A methionine on one helix of bacterial FliH, a flagellar assembly protein, lies among nonpolar side chains with charged residues nearby. An 82-residue minibinder with three helices is modelled against this surface.

Target sequence: MGLDAQGIDPLAPLHERSWASPEQEEEYMERVKAKAKDAARTILAQAMTQAETIKEEAYQQGYEQGRTAASQEQEGYEQERASKLGDLIQGLQQETQAVRARQCKDMALLLKAAAEKVVATELKTHSLSILENLLHEALQLIDSREHLTISCAPADTAFLEDLLARTSQAYPGLEQWIVKSSPALEPGGLKVESRNGMVDNSIASRYALVSEIIEQVNLENDQ

Starting binder: MSFSDDEDDEDDEEEFEKLAKLAEQILRLIGLYFRLMVMGGSSESDEEIEEELKEKLKELFDMFQNDWISFDEIKYIIMAIL

The predicted pose of the binder on its target:
């Protein structure tokens, strides 16, 4: 994870771990303890309420069965009641699965949002290296390099002109290009257009690609 | 003496190890998203990164669906990272 890439001691504020210092671990553990205790109280309260309800229903059911023991028609009622209980349990299980599947989707989207914040931070300080990576990919994907229009953010224009001039000596077929300033593009992103093709490596398009991967995982999880 | 309870220290060490492992898994997932978003490439390594992301997401989903972790624990760790 490249949170800090400076010098010999990139983790100097942390003792020797990538995660945290001993003081940060202690604070983290105290927050976890408090949350765990609250969760335990909630679970216990719910279990006690549920156990009380189950006890009352079982007691009532047993009492009524004892009163009707003389009747042999009870087998039919018990089969119907058992079937209806099975249907209820299956329905609750299906709704529980649906809620959990939705929460999995929410987890995947929350992680994507976290990654987008990391990217946004990185773009403020390292947008030119990102631009170079995305240019390289676009040049490998484009169908022809002979006459390109390359759009980028206004702040990246001068760097991109210099980068293309240097890159043209390494890429066969990269002969003529026009760099176009587009205020709609975020720094670090670019679009490459040829006569018959286009590669969209804008930052927004890269986010969309990750969203497609998440959707594939969500579909597989719904099995 | 108003805060700590010595009987909780052994359970706290197990819970810390669980949450530390979860934080590491979440950081790895965020890193994989980041690499796909901005490290672009046309090589087989991009395909490997995509497959690793899918695998790690499924592992996290399995932990959650088997009640090894809670949604609140995941949210807490993500917010702490941010």
């Amino acid at each position: 994870m490249g949170l800090d890439a400076q010098g010999i001691d990139p983790l100097a504020p942390l003792h020797e771990r990538s995660w945290a210092s001993p003081e940060q671990e202690e604070e983290y553990m105290e927050r976890v303890k408090a949350k765990a205790k609250d969760a335990a109280r909630t679970i216990l309260a719910q279990a006690m309420t549920q156990a009380e309800t189950i006890k009352e229903e079982a007691y009532q059911q047993g009492y009524e069965q004892g009163r009707t023991a003389a009747s042999q028609e009870q087998e039919g009622y018990e089969q119907e009641r058992a079937s209806k209980l099975g249907d209820l349990i299956q329905g609750l299980q299906q709704e529980t699965q649906a809620v959990r599947a939705r929460q999995c989707k929410d987890m995947a989207l929350l992680l994507k949002a976290a990654a987008e914040k990391v990217v946004a931070t990185e773009l403020k300080t390292h947008s030119l290296s990102i631009l170079e990576n995305l240019l390289h990919e676009a040049l490998q994907l484009i169908d022809s390099r002979e006459h390109l229009t390359i759009s980028c953010a206004p702040a990246d224009t001068a760097f991109l002109e210099d980068l293309l001039a240097r890159t043209s000596q390494a890429y066969p077929g990269l002969e003529q290009w026009i760099v176009k300033s587009s205020p709609a593009l975020e720094p670090g992103g670019l679009k490459v257009e040829s006569r018959n093709g286009m590669v969209d490596n804008s930052i927004a398009s890269r986010y969309a690609l990750v969203s497609e991967i998440i959707e594939q995982v969500n579909l597989e999880n719904d099995q | 003496m108003s805060f700590s309870d010595d009987e909780d220290d052994e359970d706290d060490e197990e819970e810390f190890e669980k949450l530390a492992k979860l934080a590491e898994q979440i950081l790895r997932l965020i890193g994989l998203y980041f690499r796909l978003m901005v490290m672009g490439g046309s090589s087989e390594s991009d395909e490997e990164i995509e497959e690793e992301l899918k695998e790690k997401l499924k592992e996290l989903f399995d932990m959650f669906q088997n009640d090894w972790i809670s949604f609140d624990e995941i949210k807490y760790i993500i917010m702490a990272i941010l």

All structures and outcomes here are computed, with each substitution judged from a predicted complex rather than an experiment. The starting binder is the initial working design.

## Design 1: positions 15 and 61

When Glu15 to Ser and Phe61 to Val are applied, predicted binding weakens sharply. Phe61, on the binder's second helix, lies against target Cys104, Met107, Ala108, Val217 and Asn221. Valine keeps only Met107 and Asn221, and the binder shifts. Position 15, on the first helix, goes from no steady contact to grazing target Leu44. This pair alone cannot separate the two effects.

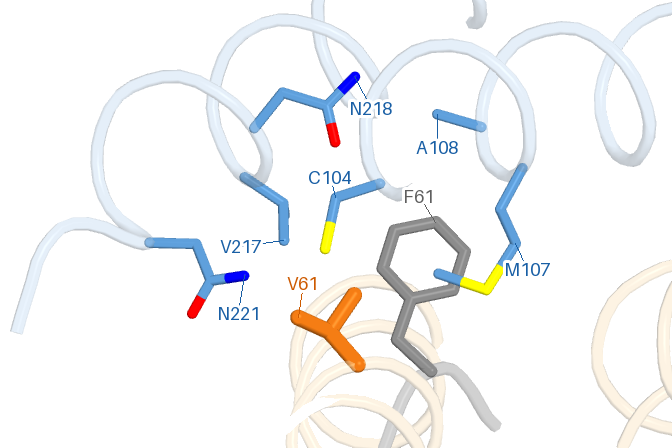
Phe61 to Val near target Cys104, Met107 and Val217, with the old side chain gray, the new one orange and target residues blue. These views use one predicted model apiece and draw its polar contacts as dashes; only those that persist from model to model count as bonds in the text.

## Design 2: position 61

According to the prediction, the Phe61 to Asn variant binds far worse than the working design. Asparagine only brushes target Cys104, Met107, Val217 and Asn221, and the binder moves. A short polar amide probably cannot fill the largely nonpolar space the ring occupies.

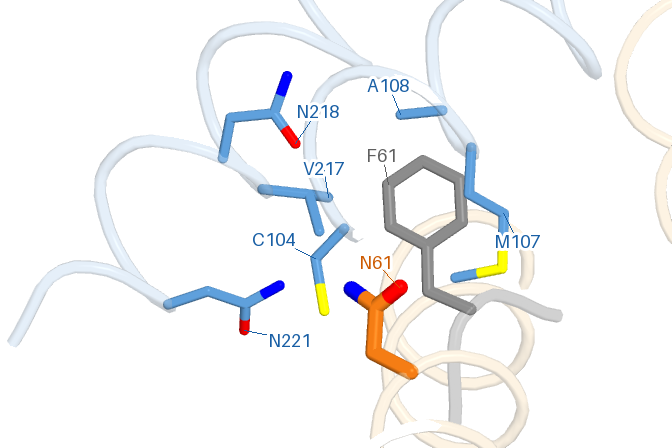
Phe61 to Asn near target Cys104, Met107, Val217 and Asn221.

## Design 3: position 61

Following Phe61 to Val alone, the target is expected to be bound far more weakly. Contact again shrinks to target Met107 and Asn221, so this substitution suffices to account for design 1. Since valine is nonpolar, the position appears to need size as well as hydrophobicity.

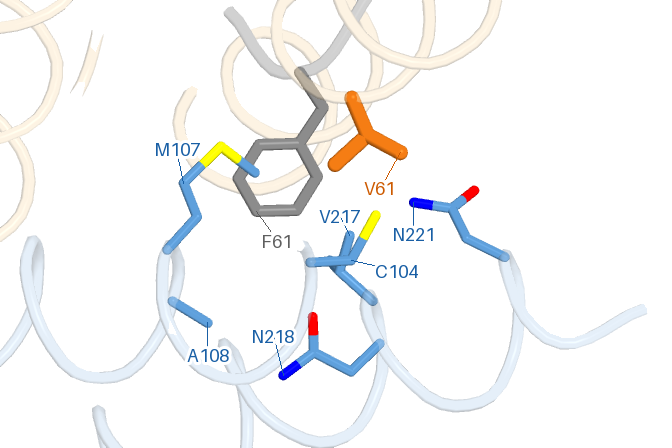
Phe61 to Val near target Met107, Ala108, Val217 and Asn221.

## Design 4: positions 57 and 67

Leu57 to Met with Asp67 to Ala likely disfavors complex formation. On the second helix, methionine keeps leucine's contact with target Val217 and adds Ala108 and Ile214. In the following loop, alanine gives up the salt bridge to target Arg100. That loss may outweigh the added packing, though neither substitution is tested alone.

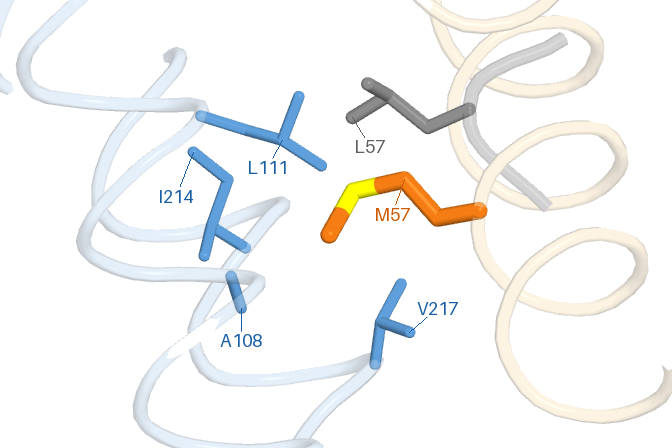
Leu57 to Met near target Ala108, Ile214 and Val217.

## Design 5: positions 13 and 53

For Glu13 to Lys with Leu53 to Pro, the predicted call is much reduced binding. Position 13 has no steady target contact with either residue. Position 53 loses its light touch on target Ile213, and the binder shifts. Proline lacks a backbone NH and may distort the second helix, which would matter more than that faint contact.

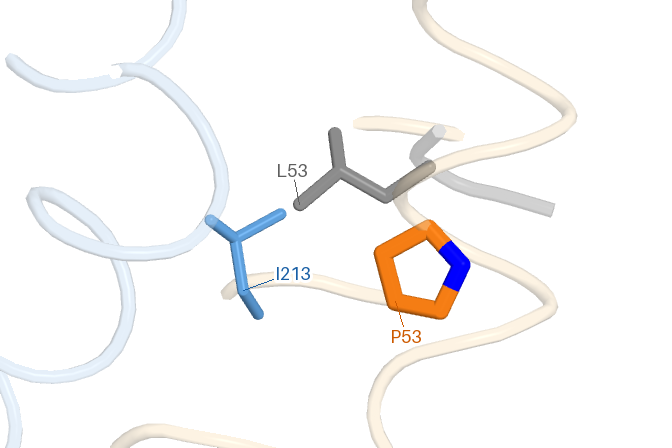
Leu53 to Pro near target Ile213.

## Design 6: positions 40 and 60

By the model's reckoning, the Gly40 to Asp and Leu60 to Lys variant is a far weaker binder, with no reliable placement on the target. In the working design, loop residue Gly40 grazes target Glu137 and Arg206, while Leu60 on the second helix grazes Leu111. Aspartate could repel Glu137, and lysine would bring charge to a nonpolar spot. Either might be responsible.

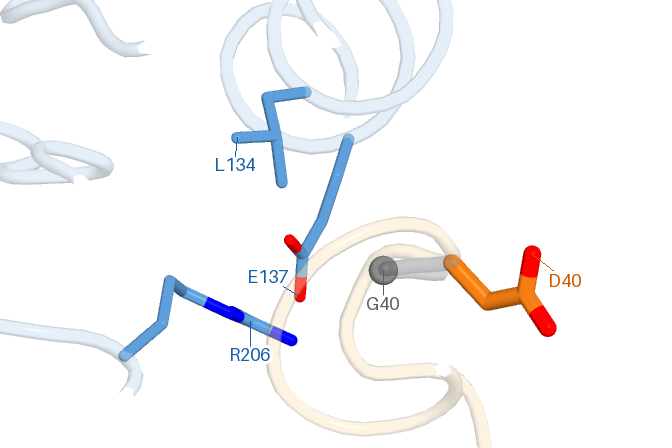
Gly40 to Asp, laid onto the working design's pose, near target Leu134, Glu137 and Arg206.

## Design 7: positions 40 and 61

When Gly40 to Ser and Phe61 to Gln are applied, modelled binding weakens. Serine only brushes target Asn133 and Glu137. In a shifted pose, glutamine rests on target Cys104 and Met107 and hydrogen-bonds to Asn218, Asn221 and the Cys104 backbone, but loses Ala108 and Val217. Its reach and hydrogen bonds may explain why the drop is smaller than with valine or asparagine, although Ser40 confounds the comparison.

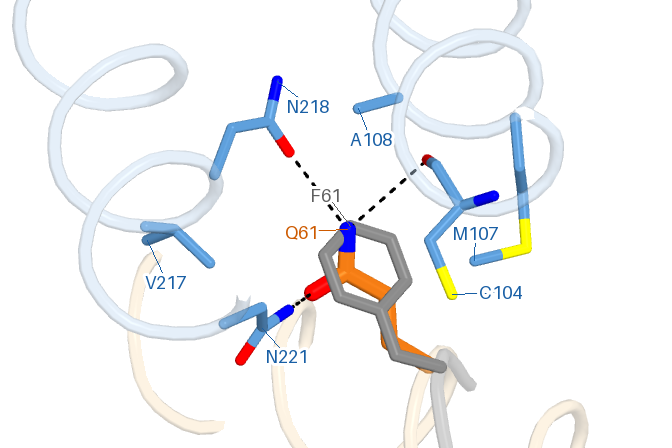
Phe61 to Gln near target Cys104, Met107, Asn218 and Asn221.

## Design 8: position 38

According to the prediction, the Val38 to Thr variant binds about as well as the working design. Both side chains, late in the first helix, sit against target Val119 and Ile130. Threonine's similar branched shape probably preserves the fit. The working design keeps valine.

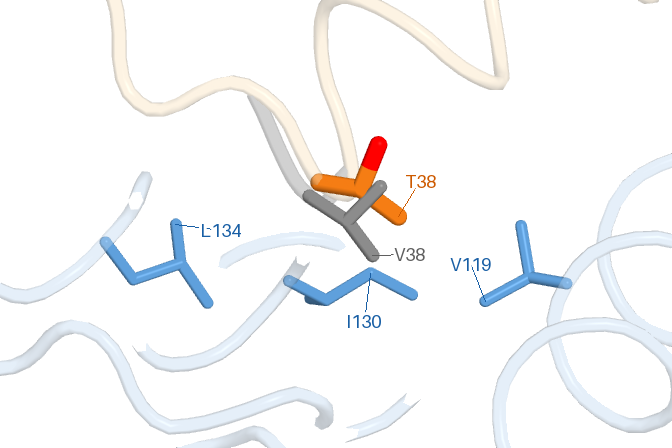
Val38 to Thr near target Val119 and Ile130, with the old binder laid onto the new pose.

## Design 9: positions 27 and 50

Following Leu27 to Thr and Glu50 to Pro, predicted binding falls steeply and the complex has no dependable arrangement. Leu27, on the first helix, has no steady target contact in the working design, whereas Glu50 lies against target Ile213. As in design 5, proline may disrupt the second helix, though threonine could also unsettle the fold.

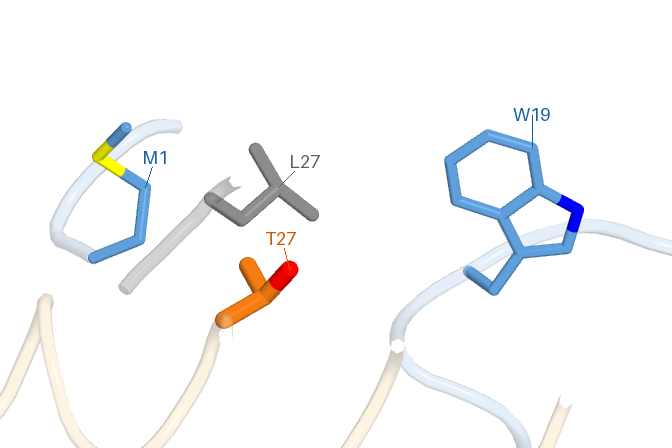
Leu27 to Thr, laid onto the working design's pose, with target Met1 and Trp19.

## Design 10: positions 23 and 34

Ala23 to Phe with Phe34 to His likely disfavors complex formation strongly, and the binder's placement becomes uncertain. Both lie on the first helix, where Ala23 makes no steady target contact and Phe34 covers target Val118, Val119 and Glu122. The more polar histidine may suit those valines poorly, or a bulky ring at 23 may crowd the binder itself.

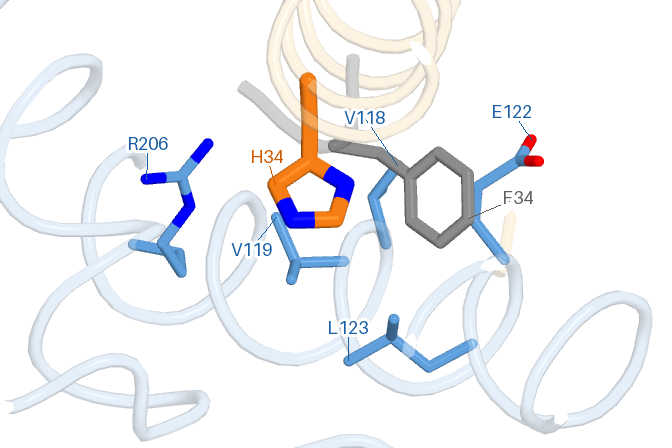
Phe34 to His near target Val118, Val119 and Glu122.

## Design 11: positions 33 and 38

For Tyr33 to Ser with Val38 to Met, the predicted call is reduced binding. Tyr33, on the first helix, hydrogen-bonds to the backbone of target Ala108 and contacts Leu111, Lys112, Ala115, Val210 and Ile214. Serine keeps only Val210, and the binder shifts. Met38 adds target Ile203 to valine's contacts, which plausibly fails to make up for the missing ring.

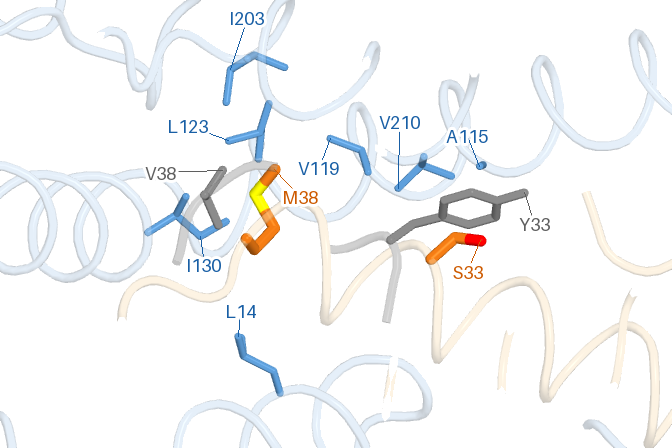
Tyr33 to Ser and Val38 to Met near target Ala115, Val119, Ile130, Ile203 and Val210.

## Design 12: positions 15 and 71

By the model's reckoning, the Glu15 to Gly and Phe71 to Leu variant is a weaker binder than the working design. On the third helix, leucine keeps the ring's contacts with target Asp106 and Met107 but loses Gln103, and the pose changes. Position 15 stays clear of the target, yet glycine could loosen the first helix, so the cause remains open.

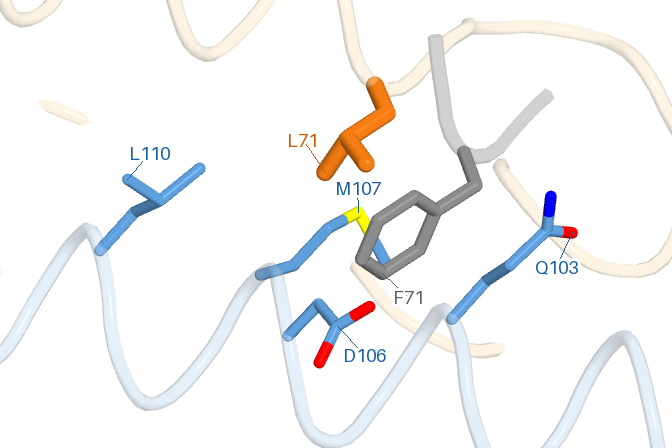
Phe71 to Leu near target Gln103, Asp106 and Met107.

## Design 13: position 60

When Leu60 to Ile is applied, predicted binding strengthens. Isoleucine settles against target Leu111, which leucine only grazes, suggesting that branching nearer the backbone fits better here. The binder also shifts: its Ile30 gains target Val118, while its Tyr33 gains Glu116 and Val119 but loses Leu111 and the Ala108 hydrogen bond. Those losses also occur in several weaker designs, so they do not explain the outcomes by themselves. This variant becomes the working design.

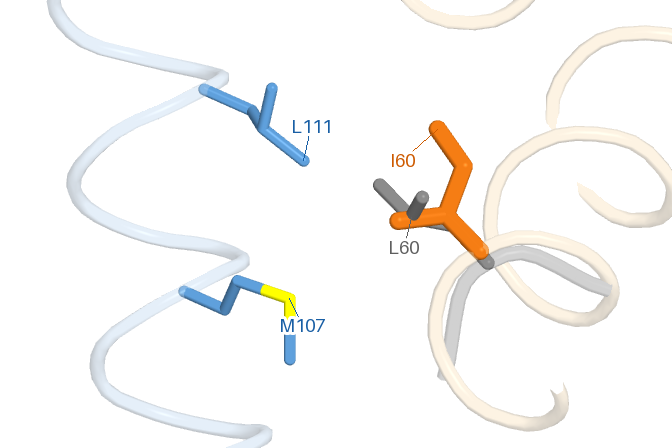
Leu60 to Ile near target Met107 and Leu111, with the old binder laid onto the new pose.

## Design 14: position 65

According to the prediction, the Gln65 to Met variant binds much like the working design. Glutamine, at the end of the second helix, touches target Cys104 and hydrogen-bonds to Asn221 and, through the backbone, Arg100. Methionine lies against Arg100 and Cys104, so packing may offset the lost hydrogen bonds. Gln65 stays.

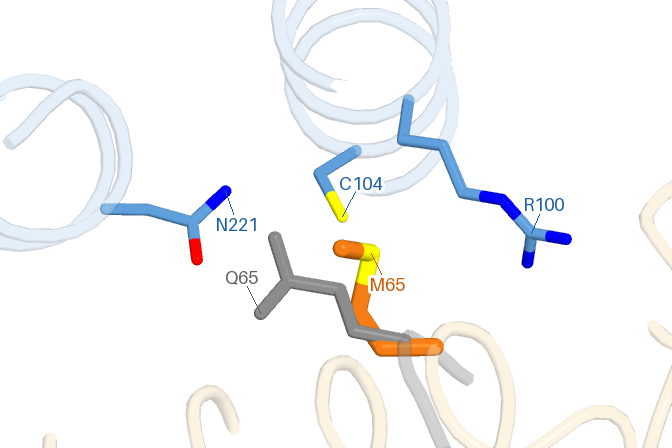
Gln65 to Met near target Arg100, Cys104 and Asn221.

## Design 15: positions 38 and 46

Following Val38 to Thr and Asp46 to Ile, the target is expected to be bound better than by the working design. Thr38 keeps target Ile130, adds Arg206 and forms a backbone hydrogen bond with Asn133. On the second helix, Ile46 makes no steady target contact but removes a negative charge close to target Glu137.

The pose shifts, bringing binder Leu27 onto target Val118 and binder Tyr33 onto Ile213, while binder Ile26 and Leu29 leave Leu111. Threonine alone is neutral in design 8, which hints that relieving repulsion matters. That comparison lacks Ile60, however, and Ile46 is never tested alone. Both substitutions are carried forward.

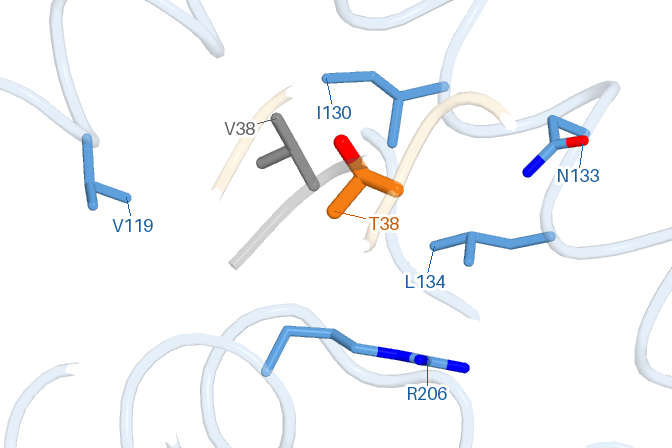
Val38 to Thr near target Ile130, Asn133 and Arg206.

## Design 16: position 62

Asp62 to Lys likely leaves complex formation about the same. Either side chain, on the second helix, only skims target Asn221, although binder Gln65 gains contact with target Arg100. Charge appears to matter little at this marginal position, and Asp62 stays.

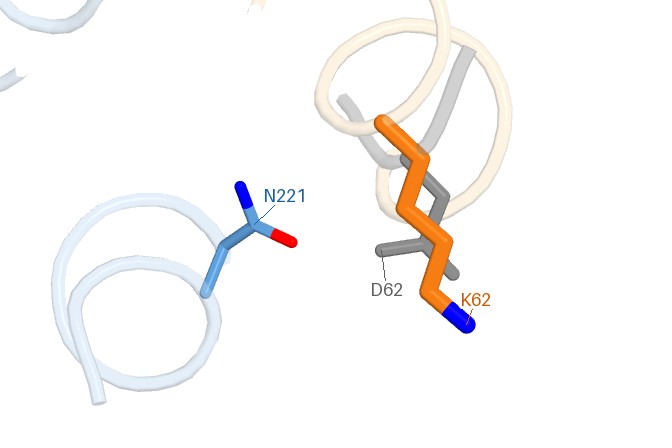
Asp62 to Lys near target Asn221.

## What the predictions favor

Design 15 is the best overall, carrying Val38 to Thr, Asp46 to Ile and Leu60 to Ile. It is predicted to bind better than the starting binder, with a confidently modelled interface.

Final binder: MSFSDDEDDEDDEEEFEKLAKLAEQILRLIGLYFRLMTMGGSSESIEEIEEELKEKLKEIFDMFQNDWISFDEIKYIIMAIL

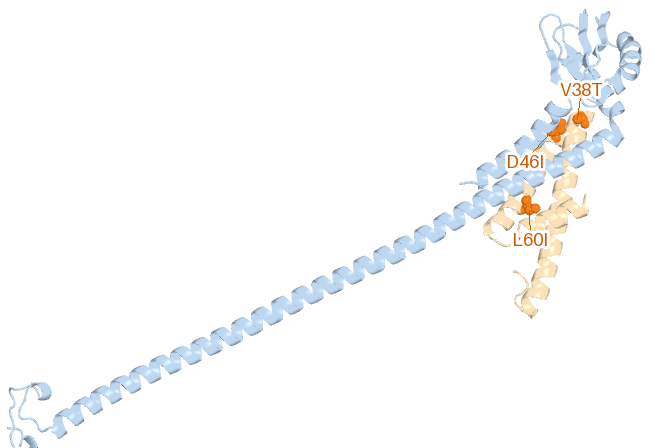
The final complex, with the target pale blue, the binder pale orange and side chains that differ from the start as orange spheres.

The predictions most clearly favor a large nonpolar side chain at binder position 61, where phenylalanine fills the space among target Cys104, Met107, Ala108, Leu111 and Val217. Paired substitutions give weaker support for keeping the rings of Tyr33, Phe34 and Phe71. In the final pose, these cover target Val210 and Ile213, Val119 and Leu123, and Leu110, respectively.

Isoleucine is preferred to leucine at 60, although its Leu111 contact is not evident in the final pose. Position 38 accepts a small branched side chain, and 62 and 65 tolerate the changes tried. At the edges, the final model pairs binder Asp67 with target Arg100, binder Lys58 with target Glu220, and binder Arg35 with target Glu122.

The predictions argue against small or polar residues at 61. More tentatively, they argue against proline within the second helix, charge at 60, and acidic side chains facing target Glu137.